# Editing a minibinder against tubulin-specific chaperone A

The target is tubulin-specific chaperone A from Agaricineae.

Target sequence: MSEIAAIQKQLRIKSGVVRRYEKETLLYRNEVEALGKKLDKFIAEKAEDWDIKNTKRMIEESEKMIIDTKNRMDKATGELKDLVEQVKDRSELAGSEELGNAQQLIEGTA

Starting binder, a 92-residue miniprotein: SEEDEEEARRIIKELEELLEQIRILKELIEIAEELREGSGGEKREEIEELLKALKSAKNFAEFFFKYNIKRLAIYSDDKKELIKEFEKLLEQ

Every structure and binding outcome here comes from computational prediction, not measurement.

## Design 1: Phe63→Ile

The thing to know about Phe63→Ile is that it is predicted to weaken the interaction with the target. In the starting design, Phe63 sits on the binder's second helix and rests against the target's Glu31, Leu35 and Met58. With isoleucine there, the complex cannot be placed reliably. Isoleucine is hydrophobic too, but it is smaller and branches near the backbone, so it probably cannot cover the same surface. Phe63 stays.

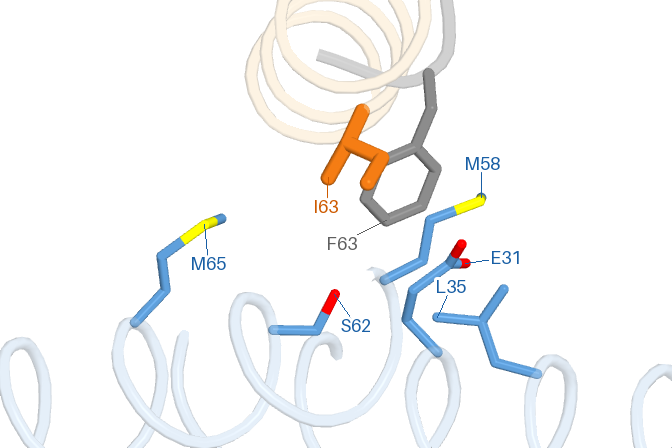
Phe63→Ile, with the old side chain in gray, the new one in orange, and target residues including Glu31, Leu35 and Met58 in blue. These views use one predicted model apiece and draw its polar contacts as dashes; the discussion ignores those that don't recur across predictions.

## Design 2: Ala53→Val

For Ala53→Val, the predicted effect on affinity is strongly detrimental. Ala53, also on the second helix, lies against the target's Trp50, and the valine version has no dependable binding pose. Valine's branched side chain may crowd the tryptophan ring, and it is also less comfortable in a helix than alanine. The edit is dropped.

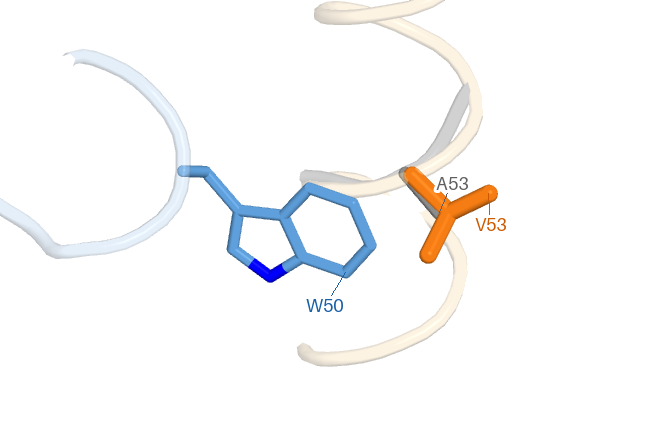
Ala53→Val laid onto the earlier design's pose, beside the target's Trp50.

## Design 3: Phe60→Met

Phe60→Met is worth a look, because it improves predicted binding. Phe60 packs against the target's Arg57 and Met58 from the middle of the second helix, and methionine keeps the same partners. The contacts alone don't explain the gain, though a flexible hydrophobic chain may settle between these long side chains more easily than a rigid ring. This becomes the best design so far, and Met60 is carried forward.

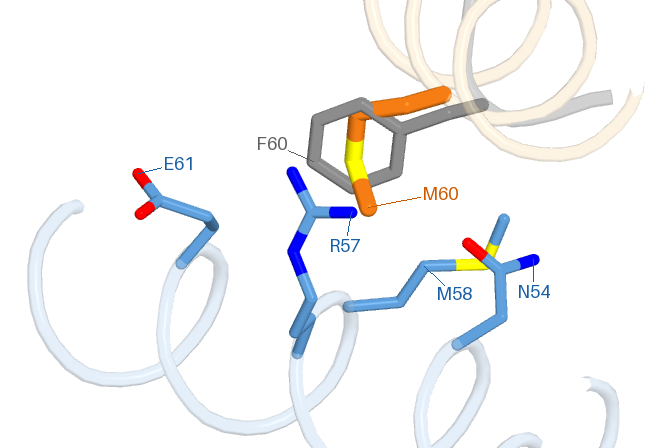
Phe60→Met among the target's Asn54, Arg57, Met58 and Glu61.

## Design 4: Arg9→Glu

The thing to know about Arg9→Glu is that it leaves the modelled interaction about where it was. Position 9 is on the binder's first helix, and neither residue makes lasting contact with the target, which is probably why reversing the charge matters so little. Elsewhere, the binder's Tyr67 slips off the target's Leu27 at no apparent cost. The best design so far keeps Arg9.

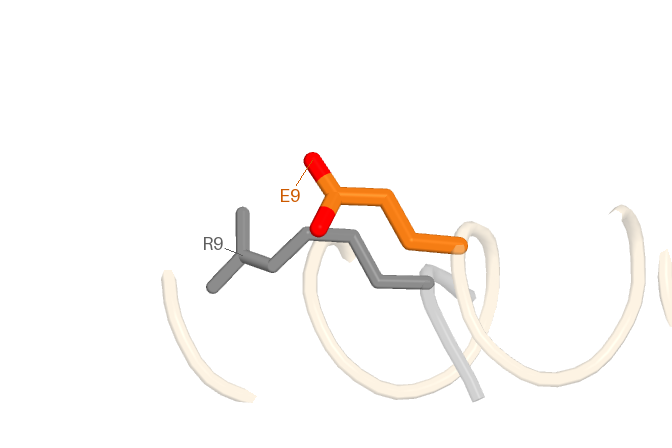
Arg9→Glu, with no target residue close enough to be drawn.

## Design 5: Ala53→Lys

From Ala53→Lys, little effect on affinity is expected. In the best design so far, Ala53 only grazes the target's Trp50, and lysine finds no consistent partner. Lysine is longer than valine, so size alone seems unlikely to explain design 2. An unbranched, helix-friendly chain may simply bend away toward solvent, although the two edits are made on slightly different binders. Ala53 is retained.

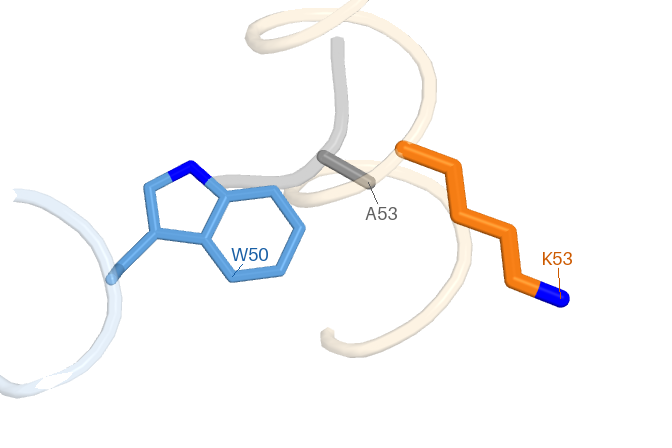
Ala53→Lys next to the target's Trp50.

## Design 6: Ile74→Gln

Ile74→Gln deserves a look, because it severely impairs predicted binding. Near the end of the second helix, Ile74 nestles against the target's Arg20, Lys23 and Glu24. With glutamine, no convincing pose emerges. Those target residues have charged tips, but their stems are hydrocarbon, and they likely form a greasy seat that suits isoleucine better than a polar amide. Ile74 stays.

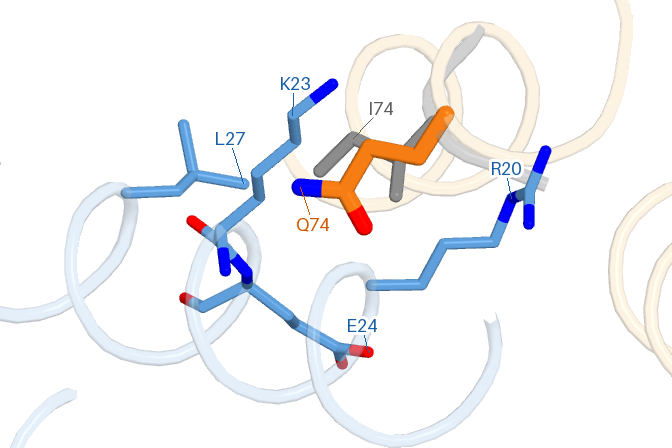
Ile74→Gln laid onto the earlier design's pose, with the target's Arg20, Lys23, Glu24 and Leu27.

## Design 7: Tyr75→Asp

The thing to know about Tyr75→Asp is that it greatly weakens the predicted interaction. The binder's Tyr75 lays its ring against the target's Arg20 and Tyr21 and hydrogen-bonds to Glu24. The aspartate version cannot be positioned with any certainty. Aspartate is probably too short to replace that packing, and it would bring a negative charge near Glu24. The tyrosine is kept.

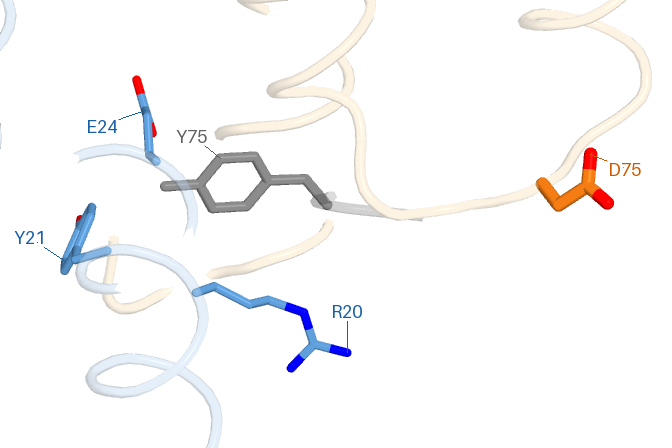
Tyr75→Asp laid onto the earlier design's pose, with the target's Arg20, Tyr21 and Glu24.

## Design 8: Ile74→Glu

The expected effect of Ile74→Glu on affinity is heavily detrimental. As with glutamine, replacing the isoleucine that sits on the target's Arg20, Lys23 and Glu24 leaves no trustworthy pose. Glutamate could in principle pair with the arginine or lysine, but that possibility does not rescue it. Together, the two edits suggest that this spot needs hydrophobic packing more than a polar partner. Ile74 remains.

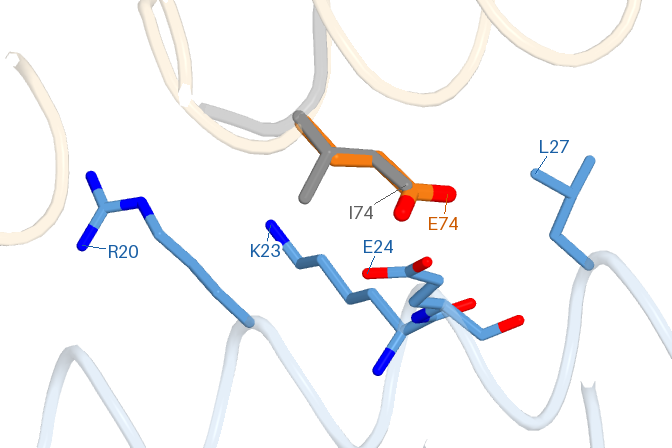
Ile74→Glu laid onto the earlier design's pose, with the target's Arg20, Lys23, Glu24 and Leu27.

## Design 9: Asn59→Arg

Asn59→Arg is worth a look, because it impairs binding in the prediction. Asn59, on the second helix, just brushes the target's Asn54 and Met58. Arginine reaches out to form a salt bridge with the target's Asp51, and the binder's Tyr75 gains packing on Glu24.

Meanwhile, the binder's Tyr67 loses its hydrogen bond to the target's Ser62, and the binder's Arg71 stops packing on Glu24. The new bridge at the edge may come at the price of a poorer fit in the center. Asn59 stays.

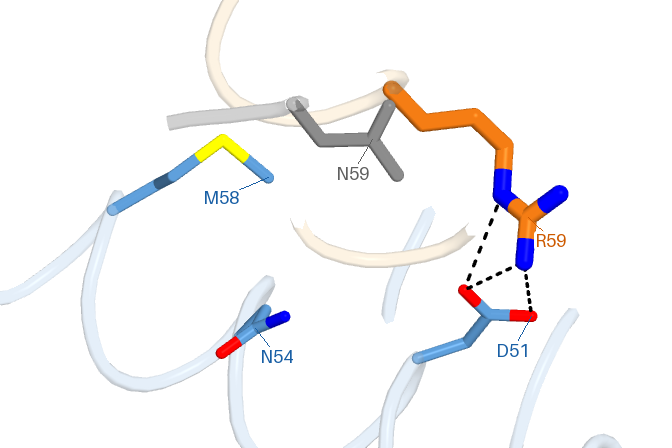
Asn59→Arg with the target's Asp51, Asn54 and Met58.

## Design 10: Glu49→Arg

The thing to know about Glu49→Arg is that it leaves the predicted interaction essentially alone. In the best design so far, this second-helix glutamate only skims the target's Trp50. Arginine can stack on a tryptophan ring, but here it makes no sustained contact. The position seems too peripheral for its charge to matter much, and the edit is not adopted.

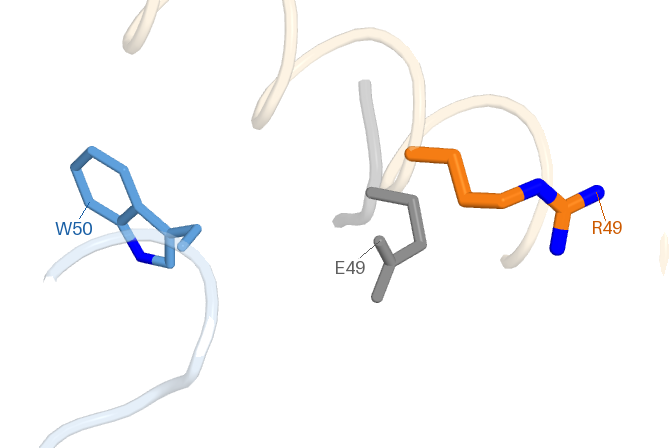
Glu49→Arg near the target's Trp50.

## Design 11: Tyr67→Phe

For Tyr67→Phe, the computed effect on affinity is detrimental. Tyr67 is central to the second helix's binding face, packing on the target's Leu27, Tyr28, Glu31 and Met65 and hydrogen-bonding to Ser62. Phenylalanine lacks the hydroxyl, and it loses both that bond and the Met65 contact.

Elsewhere, the binder's Tyr75 gains packing on the target's Glu24, while the binder's Arg10 comes near the target's similarly charged Arg72. The missing polar tip is the likeliest cause of the decline. Tyr67 is kept.

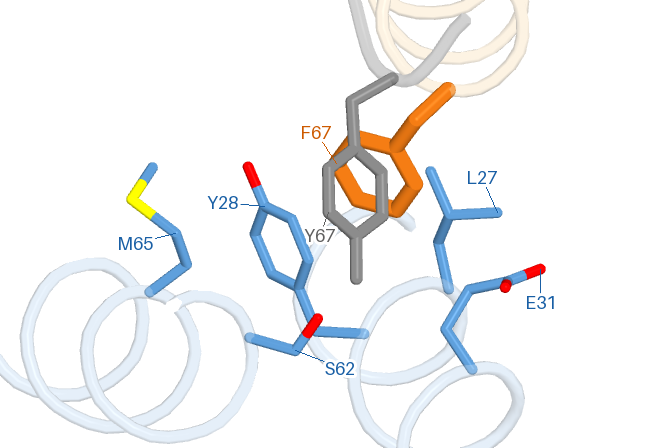
Tyr67→Phe with the target's Leu27, Tyr28, Glu31, Ser62 and Met65.

## Design 12: Glu7→Met

Glu7→Met merits a look, because it improves modelled binding. Glu7, on the first helix, forms a salt bridge with the target's Arg72, whereas methionine makes only glancing contact with it. The binder's Tyr67 also comes off the target's Leu27.

These lost contacts don't explain the gain, though they suggest that the bridge is dispensable. Exposed salt bridges often add little, since water serves both charges well. This is now the best design so far, carrying Met7 and Met60.

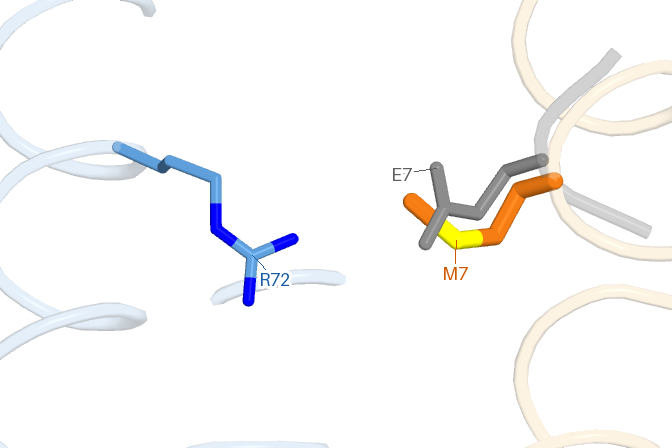
Glu7→Met beside the target's Arg72.

## Design 13: Tyr67→Phe with Met7 in place

The thing to know about Tyr67→Phe on this updated binder is that it again weakens the predicted interaction. Here Tyr67 contacts the target's Tyr28, Glu31, Ser62 and Met65. Phenylalanine keeps Tyr28 and Glu31 and picks up Leu27, but gives up Met65 and the hydrogen bond to Ser62.

Other contacts shift too: the binder's Phe64 leaves Met65, its Arg71 loses packing on Glu24, its Lys52 swings from Trp50 to Glu48, and its Ala53 settles on Trp50. The repeated outcome strengthens the case that position 67 needs a polar tip. Tyr67 stays.

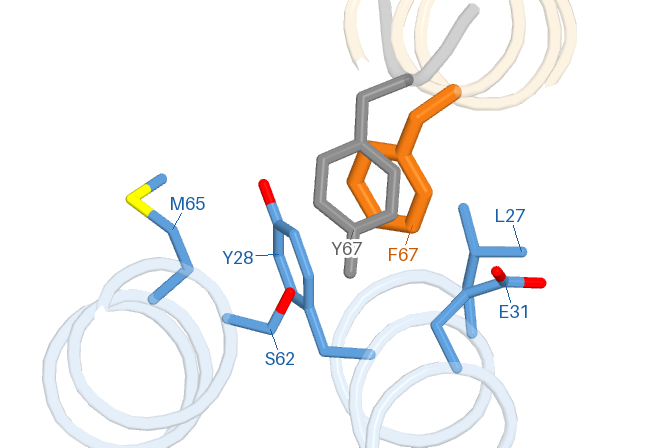
Tyr67→Phe in the Met7 binder, with the target's Leu27, Tyr28, Glu31, Ser62 and Met65.

## Design 14: Tyr67→Arg

The predicted effect of Tyr67→Arg on affinity is beneficial. Like tyrosine, arginine packs on the target's Tyr28 and Glu31 and hydrogen-bonds to Ser62. It lets go of Met65 but adds salt bridges to Glu31 and Glu61. A long chain with a positive, hydrogen-bonding tip appears well matched to this acidic patch.

Nearby, the binder's Lys70 gives up its own bridge to Glu31, and its Phe64 leaves Met65. The binder's Phe63 gains packing on Glu31, its Ala53 meets Trp50, and its Arg71 moves clear of the target's positive Arg72. Arg67 joins Met7 and Met60 in the best design so far.

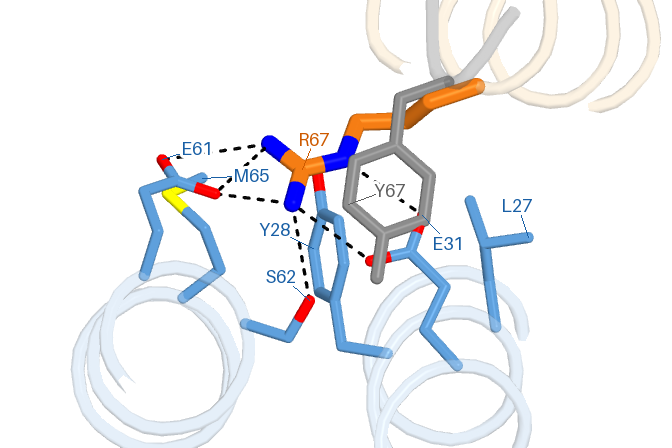
Tyr67→Arg among target residues including Tyr28, Glu31, Glu61 and Ser62.

## Design 15: Asn59→Asp

Asn59→Asp is worth a look, because it hardly moves predicted binding. Asn59 is only just in touch with the target's Met58, and the similarly sized aspartate lightly brushes Asn54 and Met58. Read alongside design 9, this suggests that a short side chain here leaves the fit undisturbed, whether neutral or negative, while a long positive one can unsettle it. Asn59 is retained.

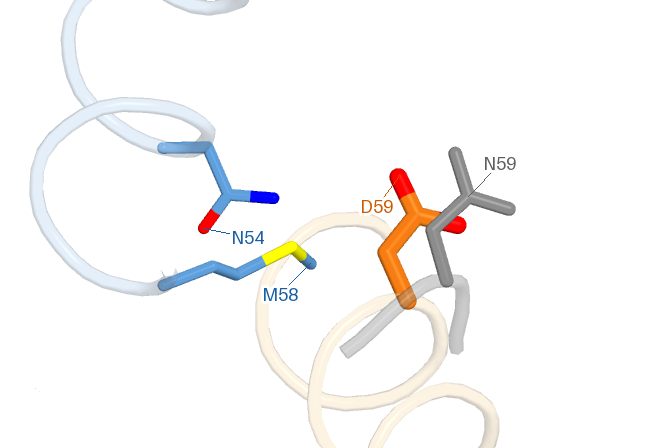
Asn59→Asp with the target's Asn54 and Met58.

## Design 16: Arg67→His

The thing to know about Arg67→His is that it sharply weakens the modelled interaction. Histidine packs on the target's Leu27 and Tyr28 and hydrogen-bonds to Tyr28, but arginine's salt bridges to Glu31 and Glu61 and its bond to Ser62 are gone. The binder's Arg71 also drifts back toward the target's like-charged Arg72, while its Tyr75 gains contact with Tyr21.

Histidine is shorter and mostly neutral, so polarity alone seems insufficient. The residues that fare best here, tyrosine and arginine, both reach Ser62. Arg67 stays.

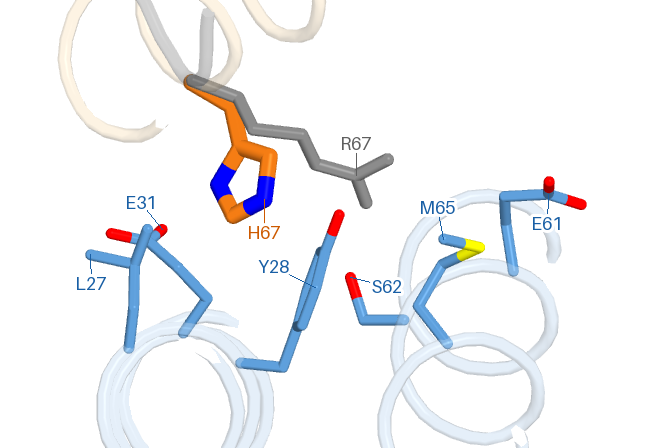
Arg67→His among target residues including Leu27, Tyr28, Glu31, Glu61 and Ser62.

## Design 17: Glu3→Phe

For Glu3→Phe, the expected effect on affinity is beneficial. Glu3, at the start of the first helix, has no regular contact with the target. Phenylalanine packs against the target's Val17, Arg20 and Tyr21, probably helping by burying nonpolar surface that glutamate leaves uncovered. Around the target's Arg20, the binder's Asp4 loses its packing contact, and Asp77, in a binder loop, gains a salt bridge. Phe3 is carried forward.

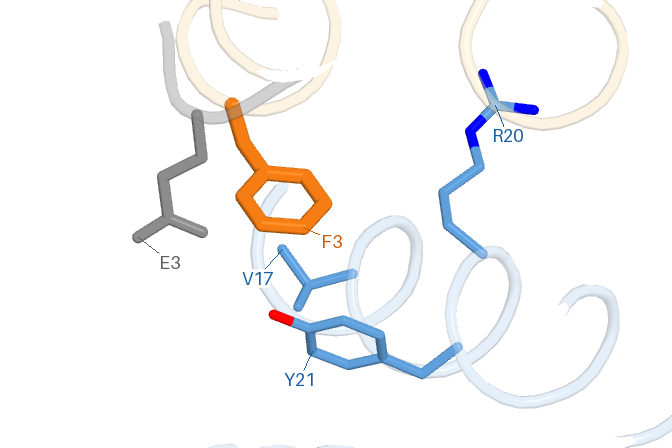
Glu3→Phe with the target's Val17, Arg20 and Tyr21.

## What this target wants from a binder

Design 17 is the best overall, combining Glu3→Phe, Glu7→Met, Phe60→Met and Tyr67→Arg. Its predicted binding is far better than the starting design's, and its interface is modelled with confidence.

Final sequence: SEFDEEMARRIIKELEELLEQIRILKELIEIAEELREGSGGEKREEIEELLKALKSAKNMAEFFFKRNIKRLAIYSDDKKELIKEFEKLLEQ

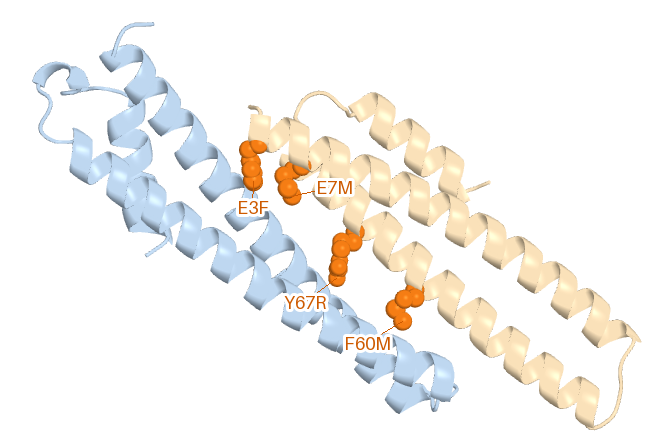
The final complex, with the target in pale blue, the binder in pale orange, and side chains that differ from the start as orange spheres.

The predictions favor a binder whose second helix lays hydrophobic side chains along the target's helices. That means flexible Met60 against the target's Arg57 and Met58, aromatic Phe63 over Leu35 and Met58, and Ile74 on the stems of Arg20, Lys23 and Glu24. Tyr75 supplies both a ring for Arg20 and a hydrogen bond to Glu24. On the first helix, Phe3 extends the packing to the target's Val17 and Tyr21, and methionine is preferred to glutamate at position 7 for reasons that remain unclear.

At binder position 67, the predictions favor a long hydrogen-bond donor that reaches the target's Ser62, with arginine doing best, probably because it also pairs with Glu31 and Glu61. The binder's Asp4, Lys52, Ser56, Phe64, Lys70, Arg71 and Asp77 round out the modelled interface, though no edit tests them. Charge reversals at binder positions 9 and 49 make little predicted difference.

The predictions argue against valine at binder position 53, arginine at 59, isoleucine at 63, phenylalanine or histidine at 67, glutamine or glutamate at 74, and aspartate at 75. They also suggest that a new salt bridge is worth having only when the surrounding fit holds.